# Editing a minibinder against a bacterial C_GCAxxG_C_C family protein

The target is a bacterial C_GCAxxG_C_C family protein: MSRSQNVIANFNNGLNCCQCVLLAFSEELGLDKKAAIKIALGFGGGMCHGEVCGAVTGAVMVLSLKYGNSILDDIESKEKVYEMVREFKEKFTEINDSIICRDLLGIDLIKKENRIMAREKGLFKKCPKFVEDSIDVLETML

The starting binder is: NPPPIPPVLEAYSVEELQQELERLQNGEYDEEYNMYYSEESHRIGIEQLERAIDEKLYGKPPQ

Co-folded model of the target and the binder:
Amino acid sequence: MSRSQNVIANFNNGLNCCQCVLLAFSEELGLDKKAAIKIALGFGGGMCHGEVCGAVTGAVMVLSLKYGNSILDDIESKEKVYEMVREFKEKFTEINDSIICRDLLGIDLIKKENRIMAREKGLFKKCPKFVEDSIDVLETML
Amino acid sequence: NPPPIPPVLEAYSVEELQQELERLQNGEYDEEYNMYYSEESHRIGIEQLERAIDEKLYGKPPQ
Repeated sequence: MSRSQNVIANFNNGLNCCQCVLLAFSEELGLDKKAAIKIALGFGGGMCHGEVCGAVTGAVMVLSLKYGNSILDDIESKEKVYEMVREFKEKFTEINDSIICRDLLGIDLIKKENRIMAREKGLFKKCPKFVEDSIDVLETML
Repeated sequence: NPPPIPPVLEAYSVEELQQELERLQNGEYDEEYNMYYSEESHRIGIEQLERAIDEKLYGKPPQ
């Protein structure tokens, strides 16, 4: 089963972009699936206000899990993770022109009426593409 | 071809999946939190839950 098939299936069960990206890698990185769902929840809808796209914040979590460590004062490991985050953001931006949810969707998500209108206009149907792009970029870096 | 069962559902008990299935069948959803929601995604989600529950109760079908 492809990662693309899992993305759509997860959206059909009400998961957001950040949850979808994190779950695509969580098992192989040793993160419990329910824990992944909980930690990624608040990043949906660009942190609920159309800020940084959940597909991007989910990828940052994946990079941290893969390349981070828990050793205090490990400057080299921290700098490597920061560099990989910058690289991811650059690659994602080359594909999608922004990492910001409201730019990607073309609508401000702060107001409830705008979120309802975005759903009615099918703007959120773009979200699986952003998740797939995030996963694709991650696969070139891991 | 039936939609694939999300692997995340493996982490849930039959009872948890049955509760979620009942909620969806009763039309309980939140448009603000499930912005991908459509009539088709709702139907597919129900089918995925039913298949996940069946697999936990009776095992995976032969392939």

All structures and binding outcomes here are computed predictions, not measurements.

## The first helix and its neighbors

The first step pairs Y12→V with I44→M. Binder Y12 lies against target K34 and I37, while I44, in the third helix, rests on target N12. By the model's reckoning, the variant is a weaker binder than the starting design, which remains the parent, the best design so far. No reliable bound arrangement emerges. Valine may be too short to cover the surface the ring covered, but the methionine could also be responsible.

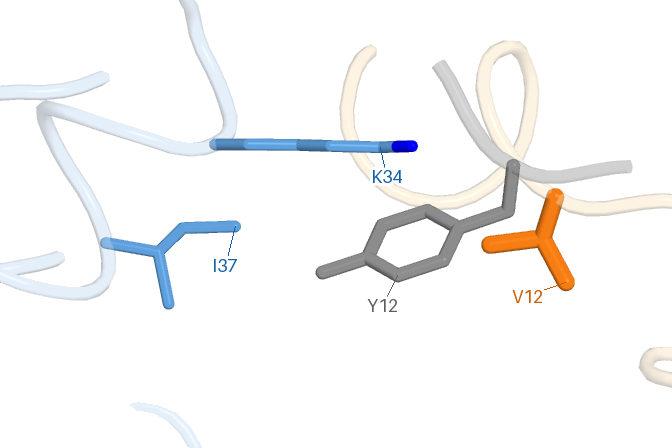
Y12→V beside target K34 and I37, with the old side chain gray, the new one orange and target residues blue. These views use one predicted model apiece and draw its polar contacts as dashes; the description keeps to bonds found in a majority of the models.

Next come P7→S and Y12→F. P7, in the first helix, touches target N6 and makes a backbone hydrogen bond to target K33, and Y12 sits on target K34 and I37. Judged against the parent, the pair improves predicted binding, and both edits carry forward. S7 keeps the backbone bond, F12 keeps the ring's partners, and binder M35 gains contact with target G45. Phenylalanine plausibly suits the nonpolar isoleucine and lysine stem, although I cannot separate its effect from the serine's.

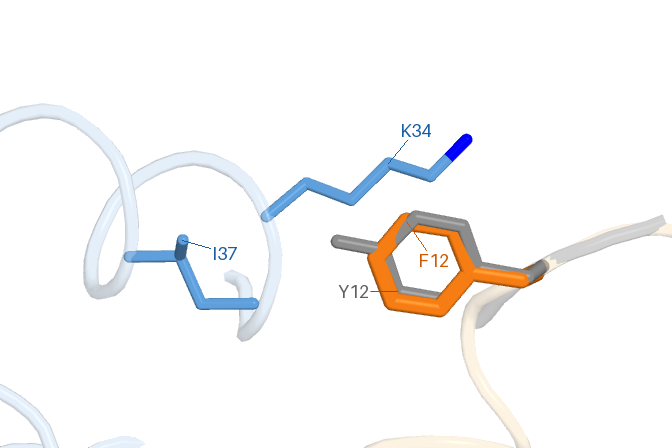
Y12→F with target K34 and I37.

P6→L replaces the proline just before the first helix, which leans on target A9. This variant is expected to bind more weakly than the parent, and it cannot be placed on the target with confidence. Proline restricts the backbone, so leucine may leave this stretch less prepared to bind.

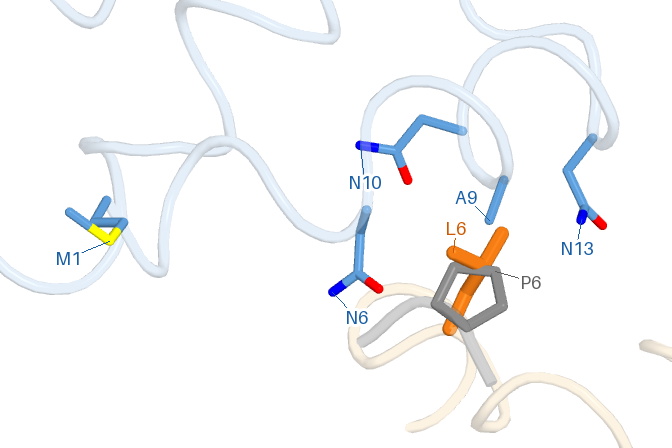
P6→L among target M1, N6, A9, N10 and N13.

## The central loop and the patch around target K34

M35→Y and Y37→I both alter the binder's central loop. M35 nestles against target G45, R115 and F124, whereas Y37 only grazes target R119. The computed verdict is impaired binding. With no dependable complex to inspect, I can only suggest that a rigid ring fits poorly where flexible methionine sat, or that branched isoleucine disturbs the loop.

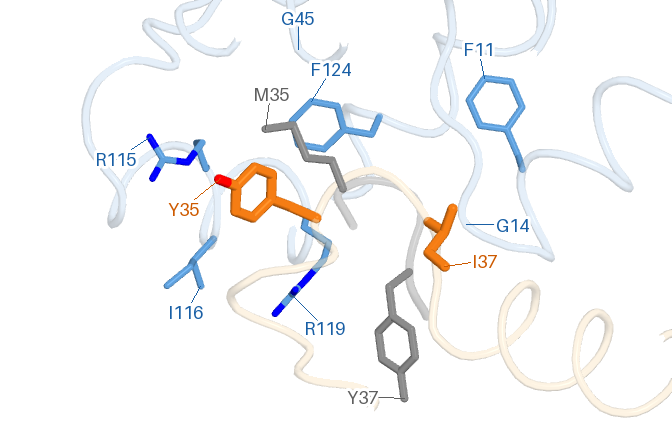
M35→Y and Y37→I, laid onto the parent's pose, near target G45, R115, R119 and F124.

The next step combines F12→Y with E16→Q. F12 covers target K34 and I37, and E16, in the second helix, forms a salt bridge with that same lysine. The model makes this a far weaker binder than the parent and finds no convincing placement for it. Glutamine lacks the charge for a salt bridge, which is a likely cause, though the restored hydroxyl at position 12 may contribute.

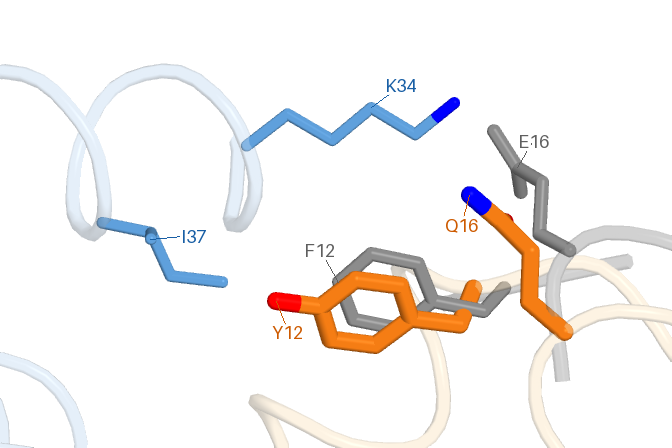
F12→Y and E16→Q beside target K34 and I37.

S7→E comes with Y36→F. S7 has a backbone hydrogen bond to target K33, and Y36 sits among target F11, K125 and P128. Predicted binding is essentially unchanged, so the parent stays. E7 keeps the backbone bond and adds packing and a backbone bond with target N6, while F36 retains tyrosine's partners. Binder Y33 and Y37 also settle against target R115 and R119, respectively, without net benefit. Unless the edits offset each other, the ring at 36 matters more than its hydroxyl.

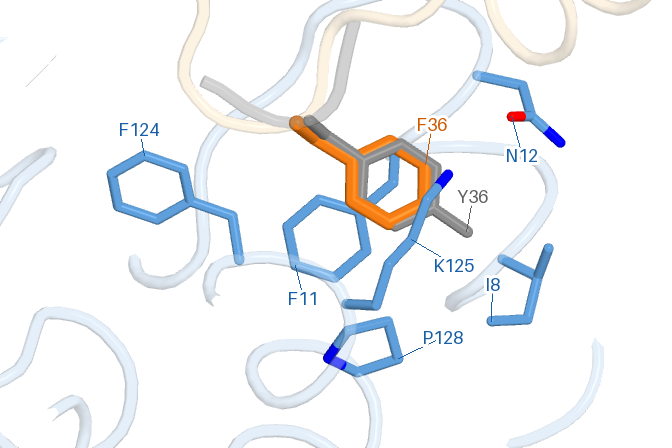
Y36→F among target I8, F11, N12, F124, K125 and P128.

E16→N changes only the glutamate that pairs with target K34. As a variant of the parent, it is predicted to bind far more weakly, and its position on the target is uncertain. Asparagine is both neutral and shorter, so lost charge or lost reach could explain the result.

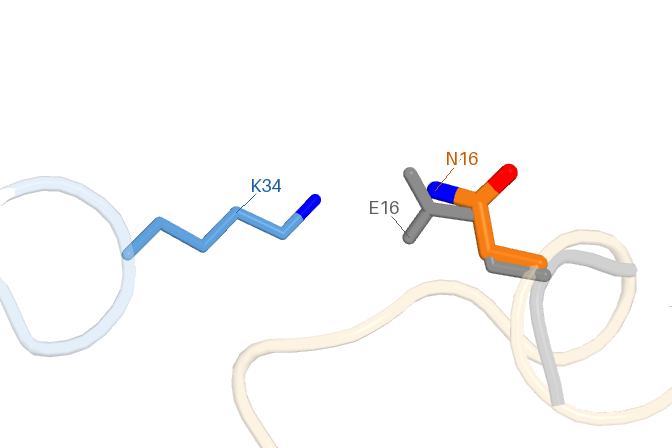
E16→N, laid onto the parent's pose, with target K34.

I5→V and Y29→D edit two peripheral loop positions. I5 just brushes target M1, and Y29 has no persistent partner on the target. The verdict from the model is greatly improved binding, and this variant becomes the parent. V5 and D29 remain as peripheral as their predecessors, but the central loop gains contacts: D30 forms a salt bridge with target R119, Y37 lies against that arginine, and S38 hydrogen-bonds to target K125. An extra negative charge may help the loop settle against this basic surface, though neither edit is tested alone.

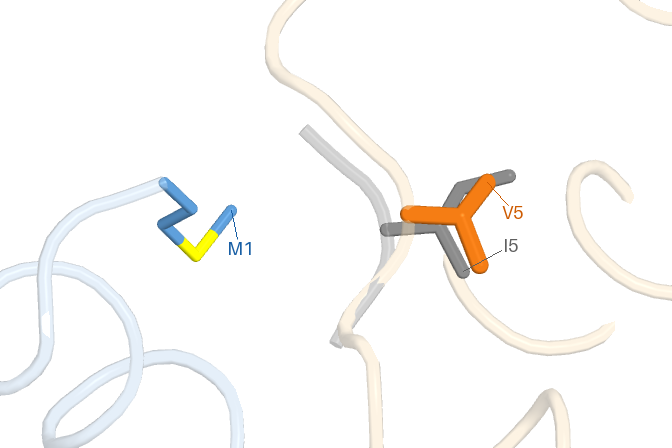
I5→V beside target M1.

E32→Q neutralizes a loop residue that touches target K112 and R115 and forms a salt bridge with the latter. Compared with the parent, it diminishes predicted binding. Q32 still contacts target K112 and hydrogen-bonds to it, but the salt bridge is gone. Because glutamine is nearly the same size as glutamate, charge is probably what this site favors.

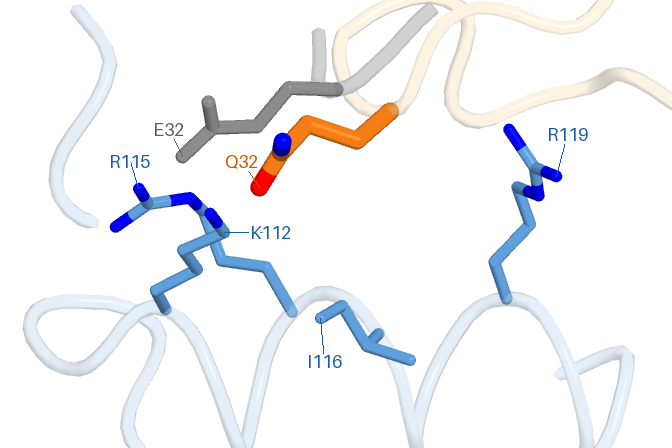
E32→Q with target K112, R115, I116 and R119.

E16→Q is now made alone, replacing the salt-bridge partner of target K34. By the model's estimate, the variant binds far more weakly than the parent, and no trustworthy complex results. Glutamine preserves glutamate's length yet fares badly, as asparagine did, which points to the negative charge. This edit could also account for the earlier loss when it accompanied F12→Y.

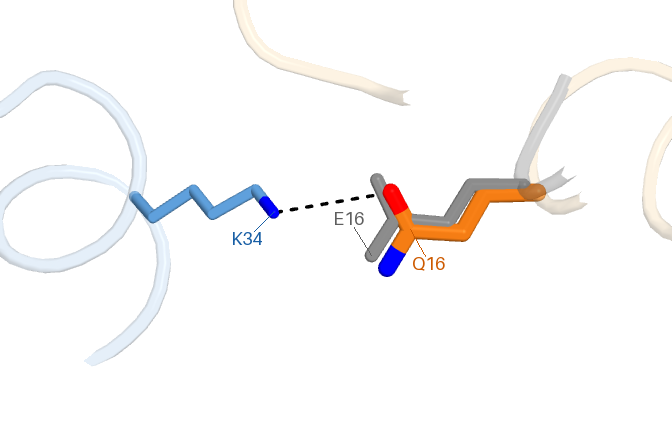
E16→Q beside target K34.

## The N-terminal segment and the target's basic surface

P6→G is combined with M35→Y. In the parent, P6 rests on target A9, and M35 on target G45 and F124. The variant is expected to be a much weaker binder. G6 only skims target N6, A9, N10 and N13, while Y35 keeps methionine's partners and adds target R115. Binder V8 picks up target N10, N13 and L15, and both D30 and Y37 lose their hold on target R119. The binder seems to have shifted, and either edit could be the cause.

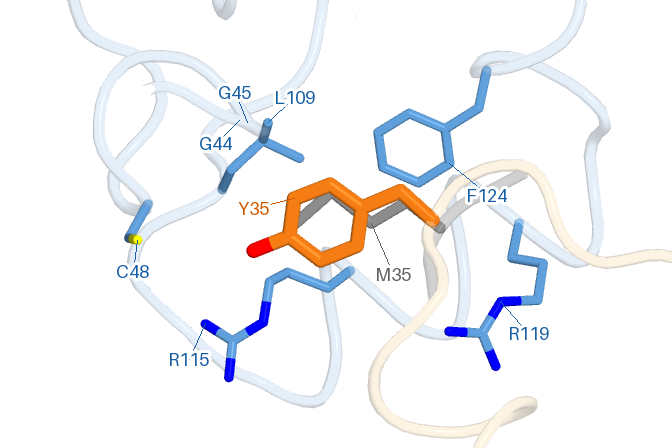
M35→Y amid target residues including G45, R115, R119 and F124.

P6→G by itself removes the ring lying on target A9 and leaves M35 in place. The computed verdict is severely impaired binding. G6 makes only glancing contact with target N6. Farther away, D30 loses its salt bridge to target R119, Y36 loses a backbone bond to target K125, and E32 switches its bridge from target R115 to K112. The glycine alone is thus enough for a large loss. Since leucine also fared worse, proline's shape and rigidity probably help position the whole binder.

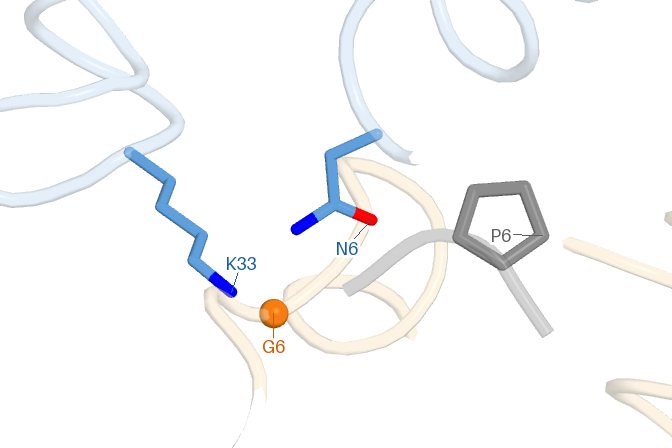
P6→G, with the parent laid onto the new pose, near target N6 and K33.

P4→W puts a bulky aromatic in place of the proline touching target M1. Judged against the parent, it sharply reduces predicted binding. W4 lies on target S2 instead, and V5 engages target R3 and N6. Meanwhile P6 leaves target A9, S7 loses its backbone bond to target K33, and D30 parts from target R119. Tryptophan appears to pull the segment out of register, at a cost the new contacts do not repay.

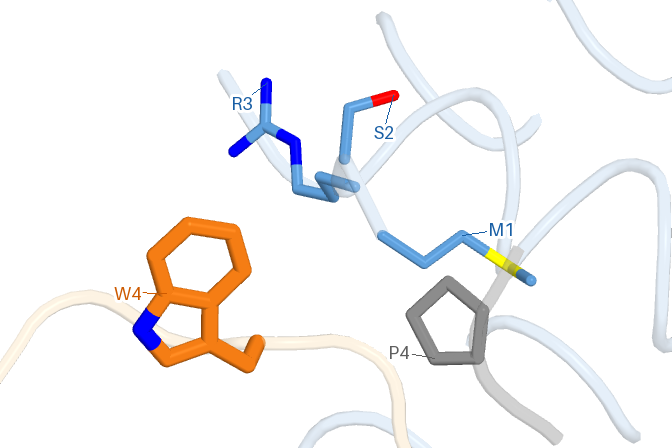
P4→W, with the parent laid onto the new pose, beside target M1, S2 and R3.

E31→N alters a loop residue that meets target R119 through a backbone hydrogen bond. The model rates the variant a stronger binder than the parent, and the edit is kept. N31 preserves that bond, S7 gains backbone and side-chain hydrogen bonds to target N6, and E32 moves its salt bridge from target R115 to K112. M35 loses its packing against target G45, as does Q48 against target A9. These exchanges do not clearly explain the gain, though asparagine may favor a useful loop conformation.

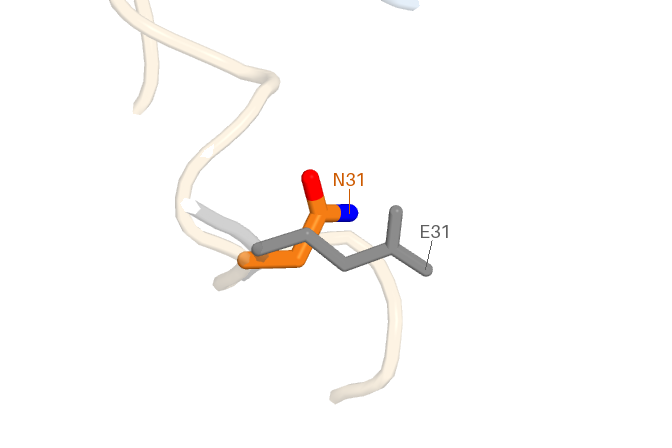
E31→N, with no target residue near enough to be drawn.

S7→A removes a hydroxyl that bonds to target N6, at a position that also makes backbone bonds to target N6 and K33. The variant is predicted to be about as effective as the parent, which is retained. A7 keeps just the backbone bond to target N6. Together with the tolerated glutamate, this suggests that serine's side chain contributes little.

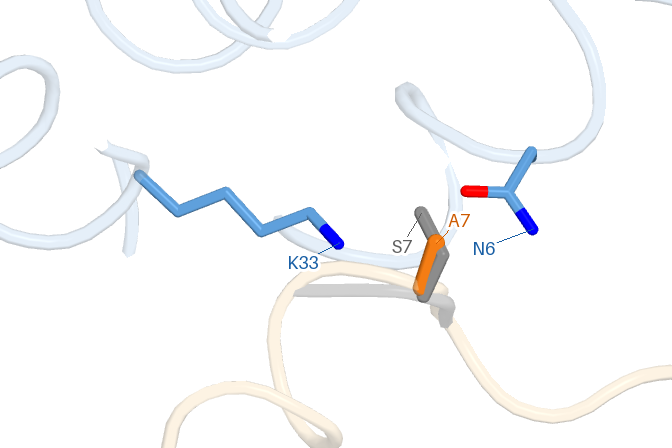
S7→A with target N6 and K33.

L9→I is paired with E32→D. L9, in the first helix, scarcely reaches target N13, while E32 lies against target K112 and forms a salt bridge with it. The modelled verdict is much poorer binding than the parent's. I9 now sits against target N13, and D32 still touches target K112 but bridges to target R115. The N-terminal segment rearranges: V5 engages target R3, N6 and A24, P4 and P6 leave target M1 and A9, and S7 loses its backbone bond to target N6. Isoleucine's branching within a helix or aspartate's shorter reach could drive this shift.

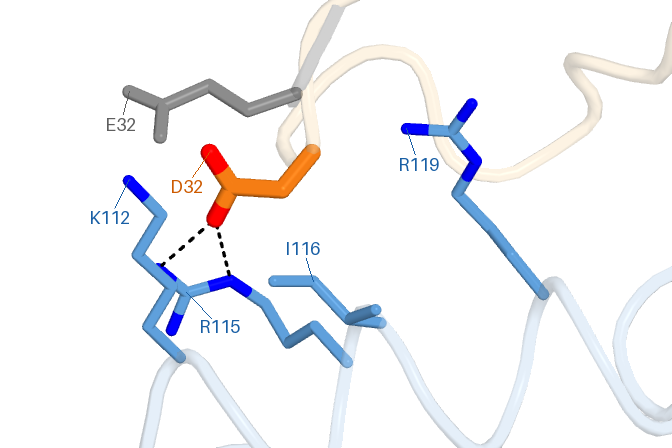
E32→D with target K112, R115, I116 and R119.

## The whole interface

The best design carries I5→V, P7→S, Y12→F, Y29→D and E31→N. Its interface is confidently modelled, and it is predicted to bind far better than the starting design.

Its sequence is: NPPPVPSVLEAFSVEELQQELERLQNGEDDNEYNMYYSEESHRIGIEQLERAIDEKLYGKPPQ

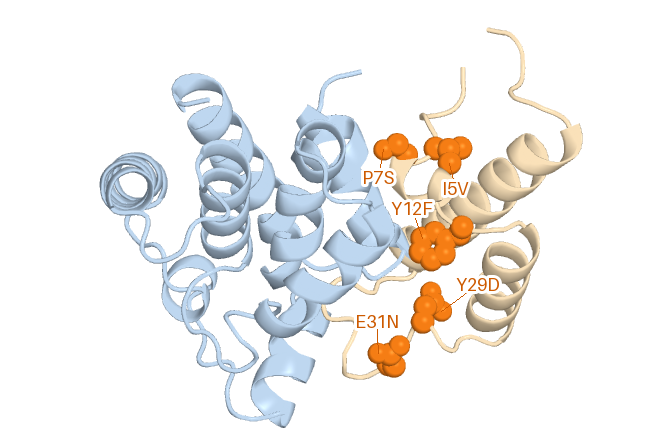
The final complex, with the target pale blue, the binder pale orange and side chains that differ from the start as orange spheres.

Toward the binder's N terminus, the predictions favor prolines at 4 and 6 against target M1 and A9, a phenylalanine at 12 over target K34 and I37, and especially a glutamate at 16 paired with target K34. Position 7 tolerates serine, alanine or glutamate, apparently because it works through its backbone. V8 against target L23 and I37, E10 paired with target K33, and Q48 bonded to target N13 also line the interface, though none is tested by an edit.

In the central loop, the predictions favor acidic D30 and E32 facing the basic patch of target K112, R115 and R119, but neutral asparagine at 31. They also favor aspartate at 29 together with valine at 5, methionine at 35 against target F124, and an aromatic ring at 36 among target F11, K125 and P128. They argue against neutralizing 16 or 32, putting tryptophan at 4, or replacing P6 with glycine or leucine. Valine at 12, tyrosine at 35 and aspartate at 32 are suspect too, although each appears only alongside another edit.